An isoleucine flanked by two acidic residues lies on a strand of the target, a phage protein, offering a hydrocarbon side chain amid negative charge. The binder that faces it is a nanobody of 125 residues. Every structure and outcome described here comes from computational prediction, and none from measurement.

Target sequence: MTEKLGVLLVDVPEPKRFYYMYVMDIEIGGKTVYTTDESDDREDVIDDAYKCIQEEAKKYPQFRWVALEELE

Starting nanobody: DVQLVESGGGLVQPGGSLRLSCAASGRIPGSIARGWFRQAPGKEREFVVAIIGGIIFYDAVSLEGRFTISRDNAKNTVYLQINSLRPEDTAVYYCASMLSRVLDGYRDPSEYDYWGQGTLVTVSS

Here is the predicted structure of the unmutated complex.
């Protein structure tokens, strides 16, 4: 019943410059382009990161899926 | 409201350099694009460069060698380094931010939601 949305995080080796590195999607010319961005601010991740359910995230094992409600 | 504040403009001789800054007063929710535009006297505002996430989009290939954009996310600030300045670079330089995730209009000033007040760059002839 419940479909939890979450984000895709990149686990960056220490030392890291920012607390979060996350996957984001943008659309240019009718194509979706995936890129990453970095932030210390959880709200940037909530607002800007690509959102998907956990099942979809299994297609991308290089990223760590975290539910929005569990984002620290 | 979030404000964008440009700084770093001034009077320079041809061949000189300037570093422009665009500081945001706070978070801009949903904003992923920060762009630079310029407006010369008597002309329309024109696109210079934008940074969208980690991707940089220049107005023309020829400008790529003289204009370098960078971002400091910790300070909510974007920089524009302008080298080899020429009199035709004289303009008010504006920073702008776009909320849309559909970015086909990143070259179009009418697609940008937040604007700074501008910083004047004057290159003596």

Numbering runs sequentially along each chain, without an antibody scheme. The central isoleucine is target Ile26, and the nanobody approaches the site with its three variable loops, CDR1, CDR2 and CDR3, and part of its framework. Each variant is made from the working design, the best so far, and compared with it. All substitutions are in the binder.

## Positions 30, 32 and 104

Gly30→Asn and Ile32→Leu in CDR1, with Asp104→Lys in CDR3, give a predicted loss. Originally, the glycine backbone hydrogen-bonds to target Asp48, and the isoleucine rests against target Met24, Ile26 and Asp48. The aspartate touches target Ile28 and bonds to the backbone of target Gly29. The variant cannot be placed reliably, and no single substitution can be blamed.

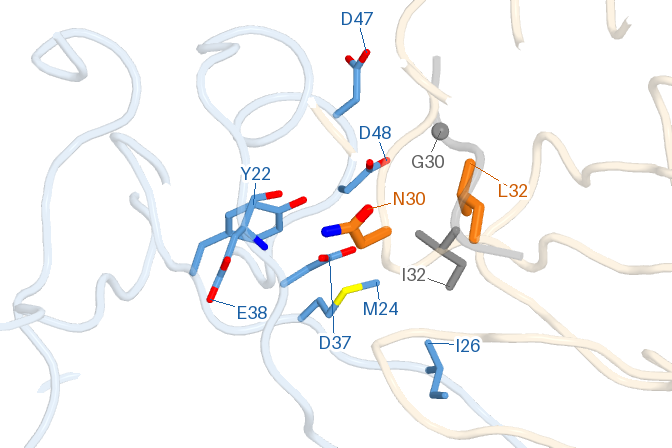
Gly30→Asn and Ile32→Leu, overlaid on the earlier pose near target Met24, Ile26 and Asp48, with old side chains gray, new ones orange and target residues blue. Here and below, any dashes link polar atoms that lie close in one sampled model; the description keeps to bonds found in a majority of the models.

## Tyrosine at 27

Arg27→Tyr in CDR1 ranks lower. The arginine forms salt bridges with target Asp44 and Asp47 and hydrogen-bonds to the backbone of target Glu43. Tyrosine has no positive charge to offer this acidic cluster, a likely reason why the variant's position on the target becomes uncertain.

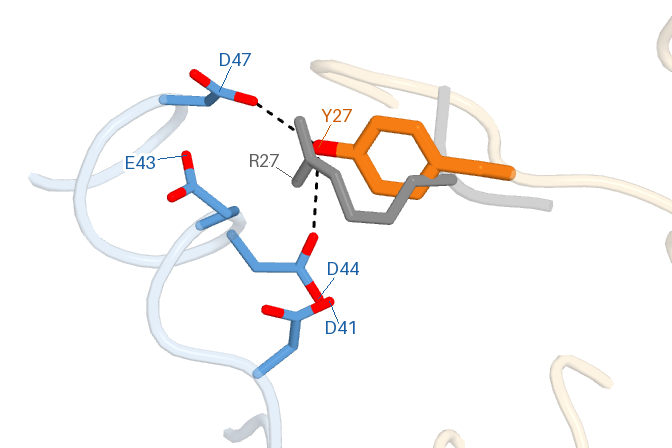
Arg27→Tyr beside target Glu43, Asp44 and Asp47.

## Lysine at 101

With Arg101→Lys in CDR3, the ranking is about level. Lysine preserves the salt bridge to target Asp25 and the hydrogen bonds to the backbones of target Glu27 and Asp48. It gives up those to the backbones of target Asp25 and Asp47, but also avoids the like charge of target Lys51. Either long cation appears to serve, and arginine stays.

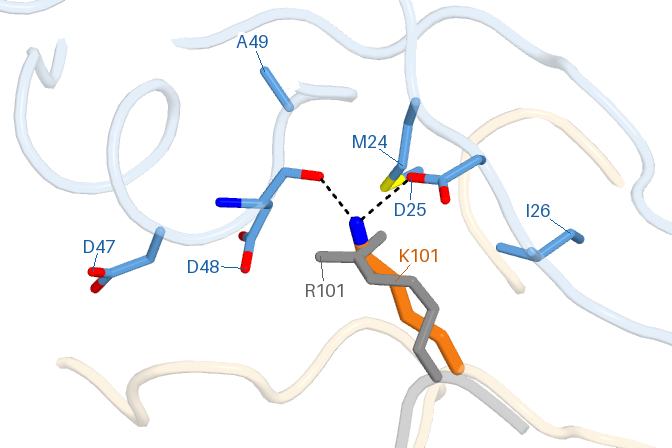
Arg101→Lys among target Asp25, Ile26, Asp47 and Asp48.

## Positions 53 and 102

The variant combining Gly53→Lys in CDR2 and Val102→Tyr in CDR3 is inferior by the score. The glycine grazes target Met24, Thr36 and Asp37, while the valine leans on target Glu27. Both replacements add bulk, so crowding is plausible at either site, though there is no dependable model to show it.

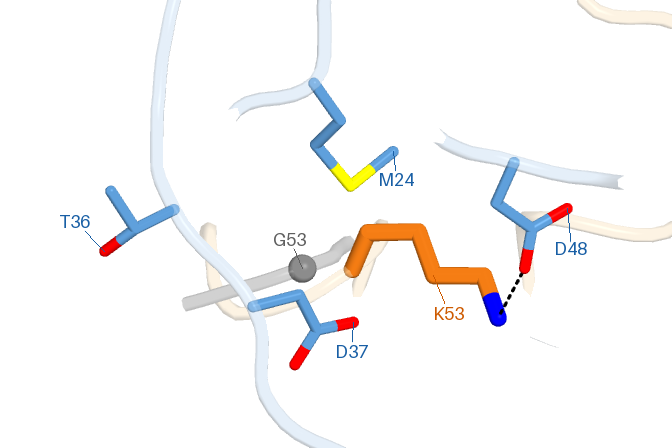
Gly53→Lys near target Met24, Thr36 and Asp37.

## Leucine at 27

A predicted loss follows Arg27→Leu, and no clear pose emerges. Leucine can mimic the hydrocarbon stem of arginine but cannot form its salt bridges to target Asp44 and Asp47. Since an aromatic and an aliphatic replacement both fall short, the charged tip is probably what counts here.

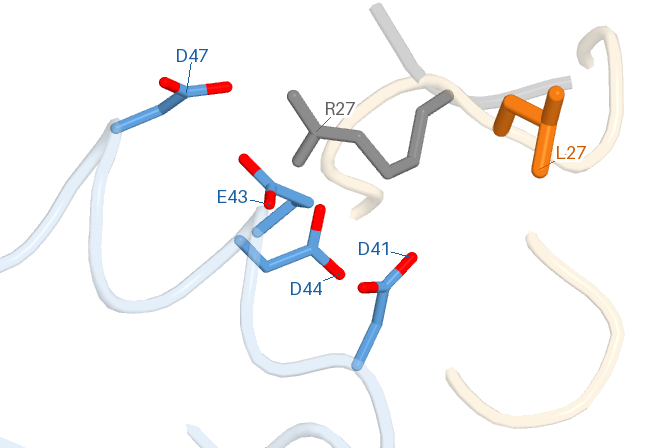
Arg27→Leu, overlaid on the earlier pose by target Glu43, Asp44 and Asp47.

## Positions 28, 52 and 57

Ile28→Thr in CDR1, together with Ile52→Phe and Phe57→Leu in CDR2, ranks higher. At 52, isoleucine meets only target Ile26, whereas the phenyl ring spans target Met24, Ile26 and Thr35. The smaller leucine at 57 only brushes target Ile28, and binder position 28 has no persistent contact before or after. Binder Ile55 also takes over from Ile32 against target Ile26.

Broader burial of nonpolar surface by the ring is an attractive explanation, although it is not tested alone. All three substitutions enter the working design.

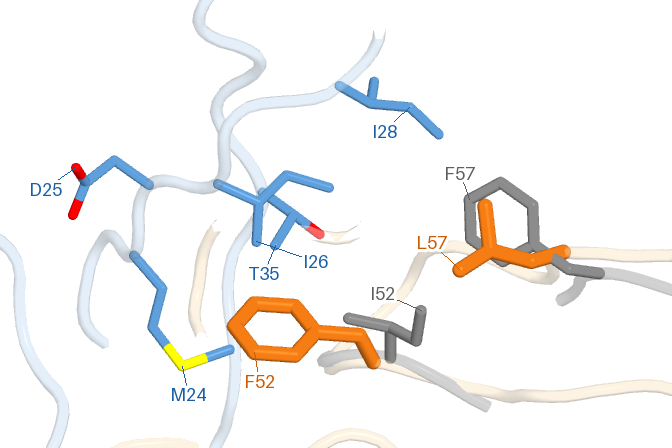
Ile52→Phe and Phe57→Leu against target Met24, Ile26, Ile28 and Thr35.

## Positions 30, 53 and 54

Replacing three glycines, through Gly30→Asn, Gly53→Phe and Gly54→Asn, brings a large predicted loss. Binder Gly30 skirts target Asp47 and Asp48, Gly53 lies close to target Met24 and Thr35 to Asp37, and the Gly54 backbone bonds to target Thr35 and Thr36. Glycine allows close approach and unusual backbone angles, and losing either could explain why the variant finds no settled placement.

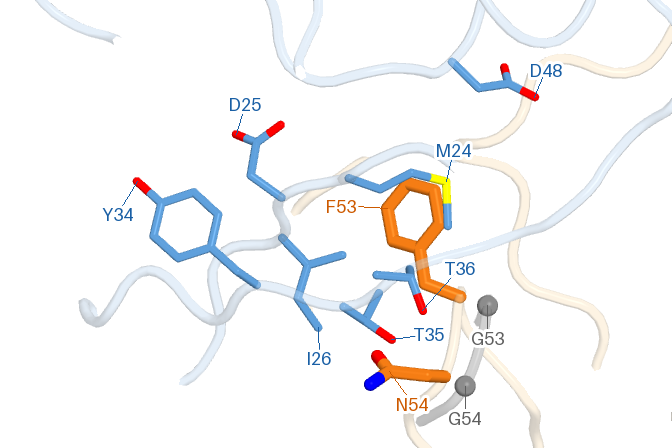
Gly53→Phe and Gly54→Asn, overlaid on the earlier pose near target Met24, Thr35 and Thr36.

## Asparagine at 29

Pro29→Asn in CDR1 leaves the ranking essentially unchanged. Both residues make only glancing contact with target Asp47. Nearby, binder Arg27 gains a salt bridge to target Glu43 while losing its bond to that residue's backbone and its bridge to target Asp44. The exchange seems roughly even, and the working design keeps proline.

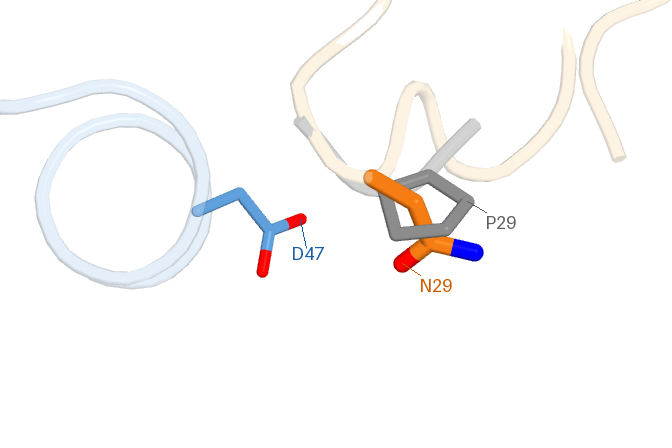
Pro29→Asn next to target Asp47.

## Positions 31, 54 and 104

Ser31→Thr, Gly54→Asp and Asp104→Val together rank lower. The serine only skims target Asp48, but the other two positions hydrogen-bond to the target. Valine lacks the carboxylate to engage the backbone of target Gly29, and aspartate at 54 adds negative charge near an acidic strand. With no trustworthy pose, both explanations remain conjecture.

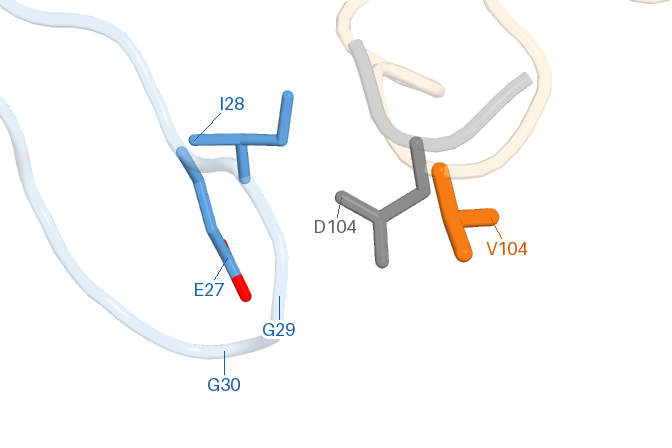
Asp104→Val, overlaid on the earlier pose beside target Ile28 and Gly29.

## Glutamine at 106

Tyr106→Gln in CDR3 is inferior by the score. The tyrosine ring lies against target Ile28, and a flexible, polar amide is a poorer partner for that hydrocarbon. The variant's pose is unresolved, suggesting that the ring supports either this contact or the shape of the loop.

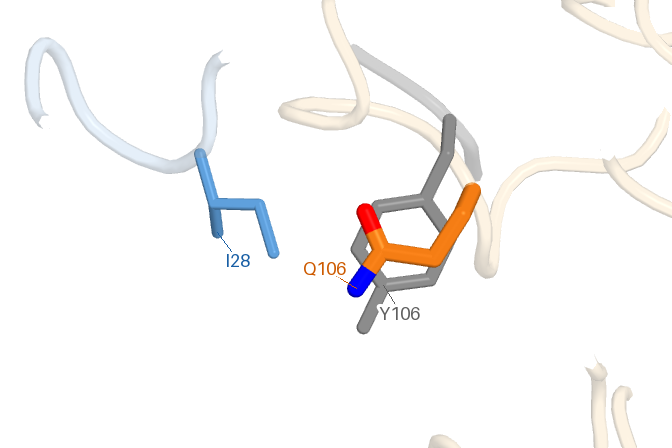
Tyr106→Gln beside target Ile28.

## Glutamine at 54

Gly54→Gln in CDR2 yields a predicted gain and is carried forward. The backbone hydrogen bond to target Thr35 survives, the one to target Thr36 disappears, and no new contact appears. The contacts therefore do not explain the gain, but the position evidently has room for a side chain.

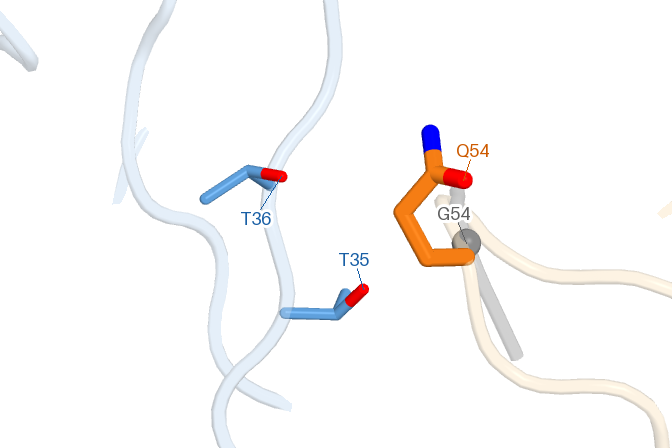
Gly54→Gln alongside target Thr35 and Thr36.

## Positions 27 and 101

The pair Arg27→His and Arg101→Thr ranks far lower. In the working design, the first arginine pairs with target Asp41, Asp44 and Asp47, and the second with target Asp25. Histidine is mostly neutral at physiological pH, and threonine is short and uncharged. Removing two cations from so acidic an interface probably explains the lack of a credible complex, though their shares are unknown.

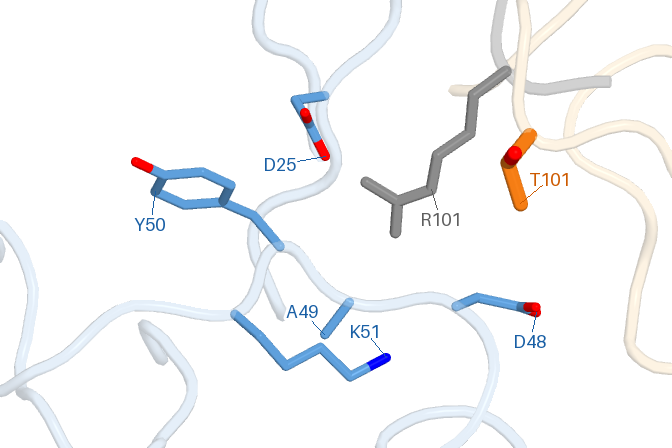
Arg101→Thr, overlaid on the earlier pose near target Asp25, Asp48 and Lys51.

## Positions 32, 52 and 103

A large predicted loss accompanies Ile32→Val, Phe52→Asn and Leu103→Phe. Binder Ile32 by now has little contact, but Phe52 covers target Met24, Ile26 and Thr35, and Leu103 in CDR3 also rests on target Ile26. A small amide would leave that patch less covered, and a ring at 103 might crowd it. No firm pose is available to separate these effects.

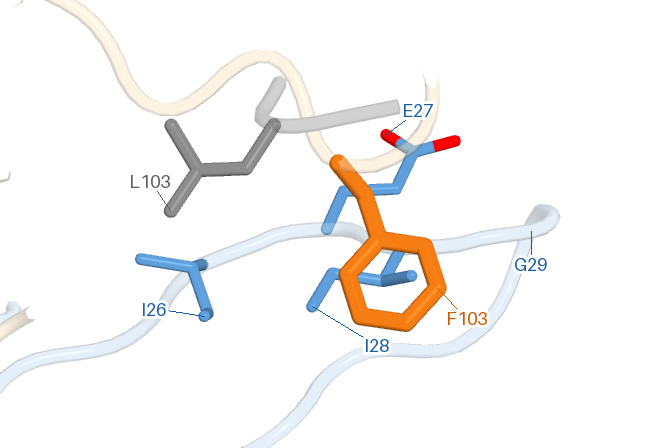
Leu103→Phe, overlaid on the earlier pose by target Ile26 and Glu27.

## Positions 53 and 104

Gly53→Asp with Asp104→Thr is far inferior by the score and has no well-defined pose. The first puts a carboxylate in the close quarters near target Asp37. The second replaces the side chain that bonds to the backbone of target Gly29. Every variant altering either position has ranked lower, but always with other substitutions present.

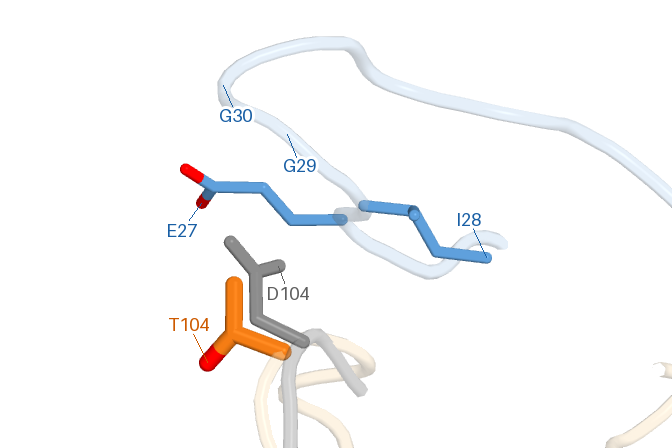
Asp104→Thr, overlaid on the earlier pose next to target Ile28 and Gly29.

## Positions 54 and 55

Gln54→Leu and Ile55→His in CDR2 together rank much lower. Leucine exchanges the hydrogen bond to target Thr35 for one to the Thr36 backbone, and lays its hydrocarbon against target Asp37 and Glu38. Histidine scarcely reaches the target, where isoleucine fits against target Val33 and Thr35. Binder Phe52 also loses target Met24. A nonpolar group beside charges and a polar group in place of nonpolar packing may both contribute.

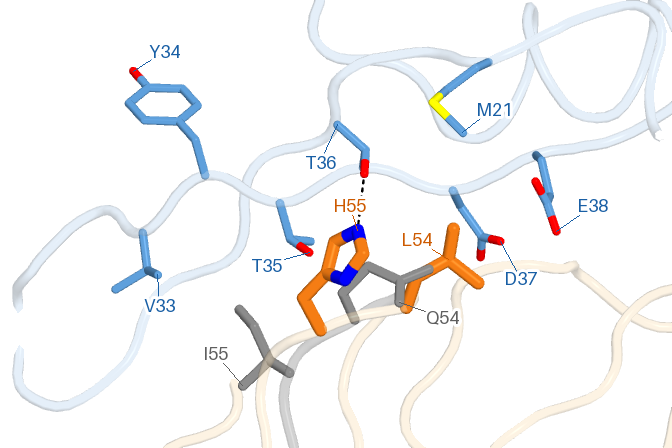
Gln54→Leu and Ile55→His along target Val33, Thr35, Asp37 and Glu38.

## Positions 29, 32 and 99

The variant with Pro29→Asn and Ile32→Pro in CDR1 and Leu99→Phe in CDR3 is superior by the score, and becomes the working design. None of the new residues holds a consistent target contact in this model, but binder Ser31 gains a hydrogen bond to target Asp48. Proline restricts the backbone, so moving it may reshape CDR1. Pro29→Asn alone made little difference earlier, which suggests that the other substitutions or the combination matter.

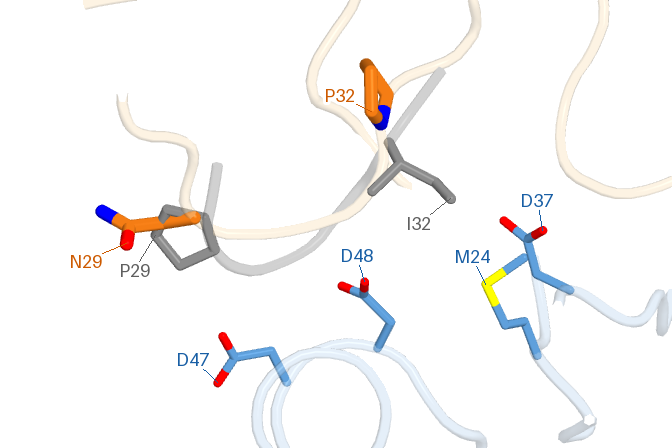
Ile32→Pro and Pro29→Asn near target Met24, Asp47 and Asp48.

## Positions 55 and 103

Ile55→Val with Leu103→Asn produces a predicted loss. The shorter valine retains target Thr35 but lets go of target Ile26 and Val33. Asparagine gives up the leucine's packing on target Ile26 and its backbone bond with target Glu27. The pose shifts, and binder Arg101 loses its own backbone bond to target Glu27. Binder Pro32 and Phe52 pick up contacts, apparently too little to compensate.

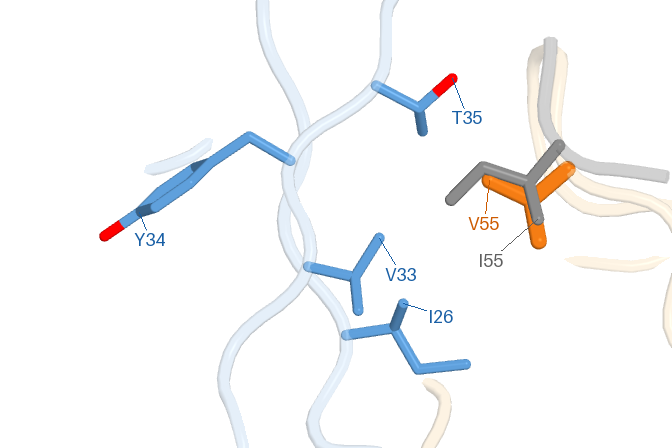
Ile55→Val facing target Ile26, Val33 and Thr35.

## Positions 98 and 103

Met98→Asp with Leu103→Asn, both in CDR3, ranks higher, and both are kept. Position 98 has no lasting target contact as either residue. Asparagine again forgoes target Ile26, but here its backbone still bonds to target Glu27. Binder Pro32 settles on target Met24 and Asp48, and Phe52 extends to target Asp25. In return, the Ser31 bond, the packing of Ile55 on target Ile26 and the bridge from Arg101 to target Asp25 are lost.

These trades do not clearly explain the gain. Because Leu103→Asn also appears in the preceding variant, the difference points to keeping binder Ile55, adding Asp98, or both.

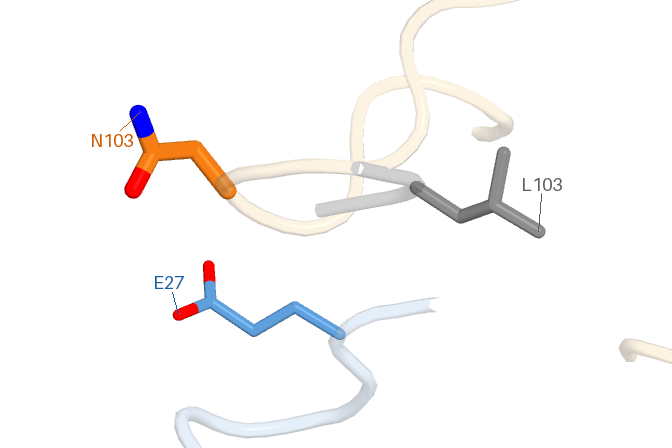
Leu103→Asn beside target Glu27, with the old binder laid onto the new pose.

## Tryptophan at 57

Leu57→Trp in CDR2 gives neither a clear predicted gain nor a loss. The larger ring keeps the contact with target Ile28 and adds target Ile26, while binder Ile55 loses target Val33 and Arg101 loses its packing on target Asp48. Contact seems mostly redistributed, and leucine remains.

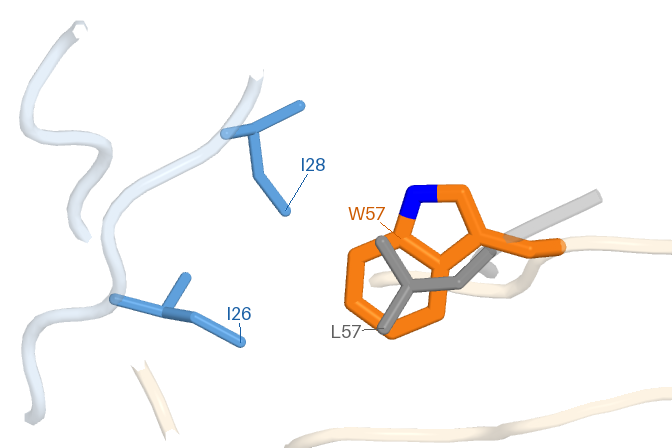
Leu57→Trp against target Ile26 and Ile28.

## The resulting design

The best design overall carries Ile28→Thr, Pro29→Asn, Ile32→Pro, Ile52→Phe, Gly54→Gln, Phe57→Leu, Met98→Asp, Leu99→Phe and Leu103→Asn. It ranks far higher than the start, and its interface is predicted with confidence.

Final nanobody: DVQLVESGGGLVQPGGSLRLSCAASGRTNGSPARGWFRQAPGKEREFVVAIFGQIILYDAVSLEGRFTISRDNAKNTVYLQINSLRPEDTAVYYCASDFSRVNDGYRDPSEYDYWGQGTLVTVSS

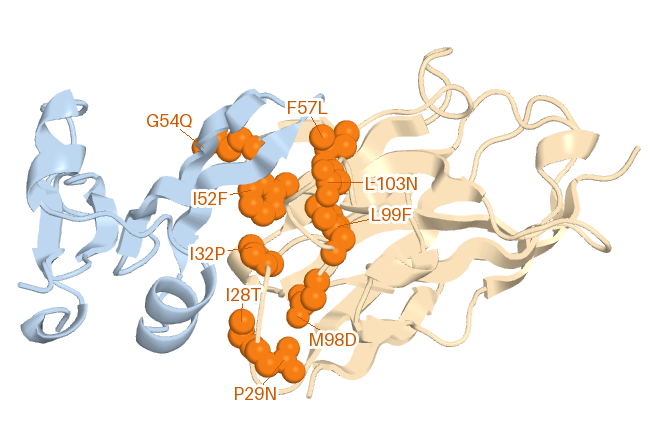
The whole final complex, with the target pale blue, the binder pale orange and side chains that differ from the start as orange spheres.

## What the target asks of a binder

The predictions favor nonpolar cover for target Met24, Ile26, Ile28, Val33 and Thr35. In the final model this comes from an aromatic ring at binder position 52, isoleucine at 55, Pro32, Phe99 and leucine at 57, where tryptophan does about as well.

Around that patch, they favor polar partners. Binder position 101 suits a long cation, with the final arginine bridging to target Asp48. The backbones of binder residues 101 and 103 bond to target Glu27, and that of Gln54 to target Thr35, while binder Asp104 engages target Gly29 and Thr28 bonds to target Asp44. Framework Arg71 and Asn73 hold target Asp37, though neither is varied.

The clearest things to avoid are uncharged replacements for binder Arg27 and a polar amide in place of Tyr106. Single substitutions at both rank lower, even though neither residue is among the final model's main contacts. On the weaker evidence of combined substitutions, the predictions also favor keeping binder Gly30, Gly53 and Asp104, and avoiding smaller or more polar side chains at 52 and 55.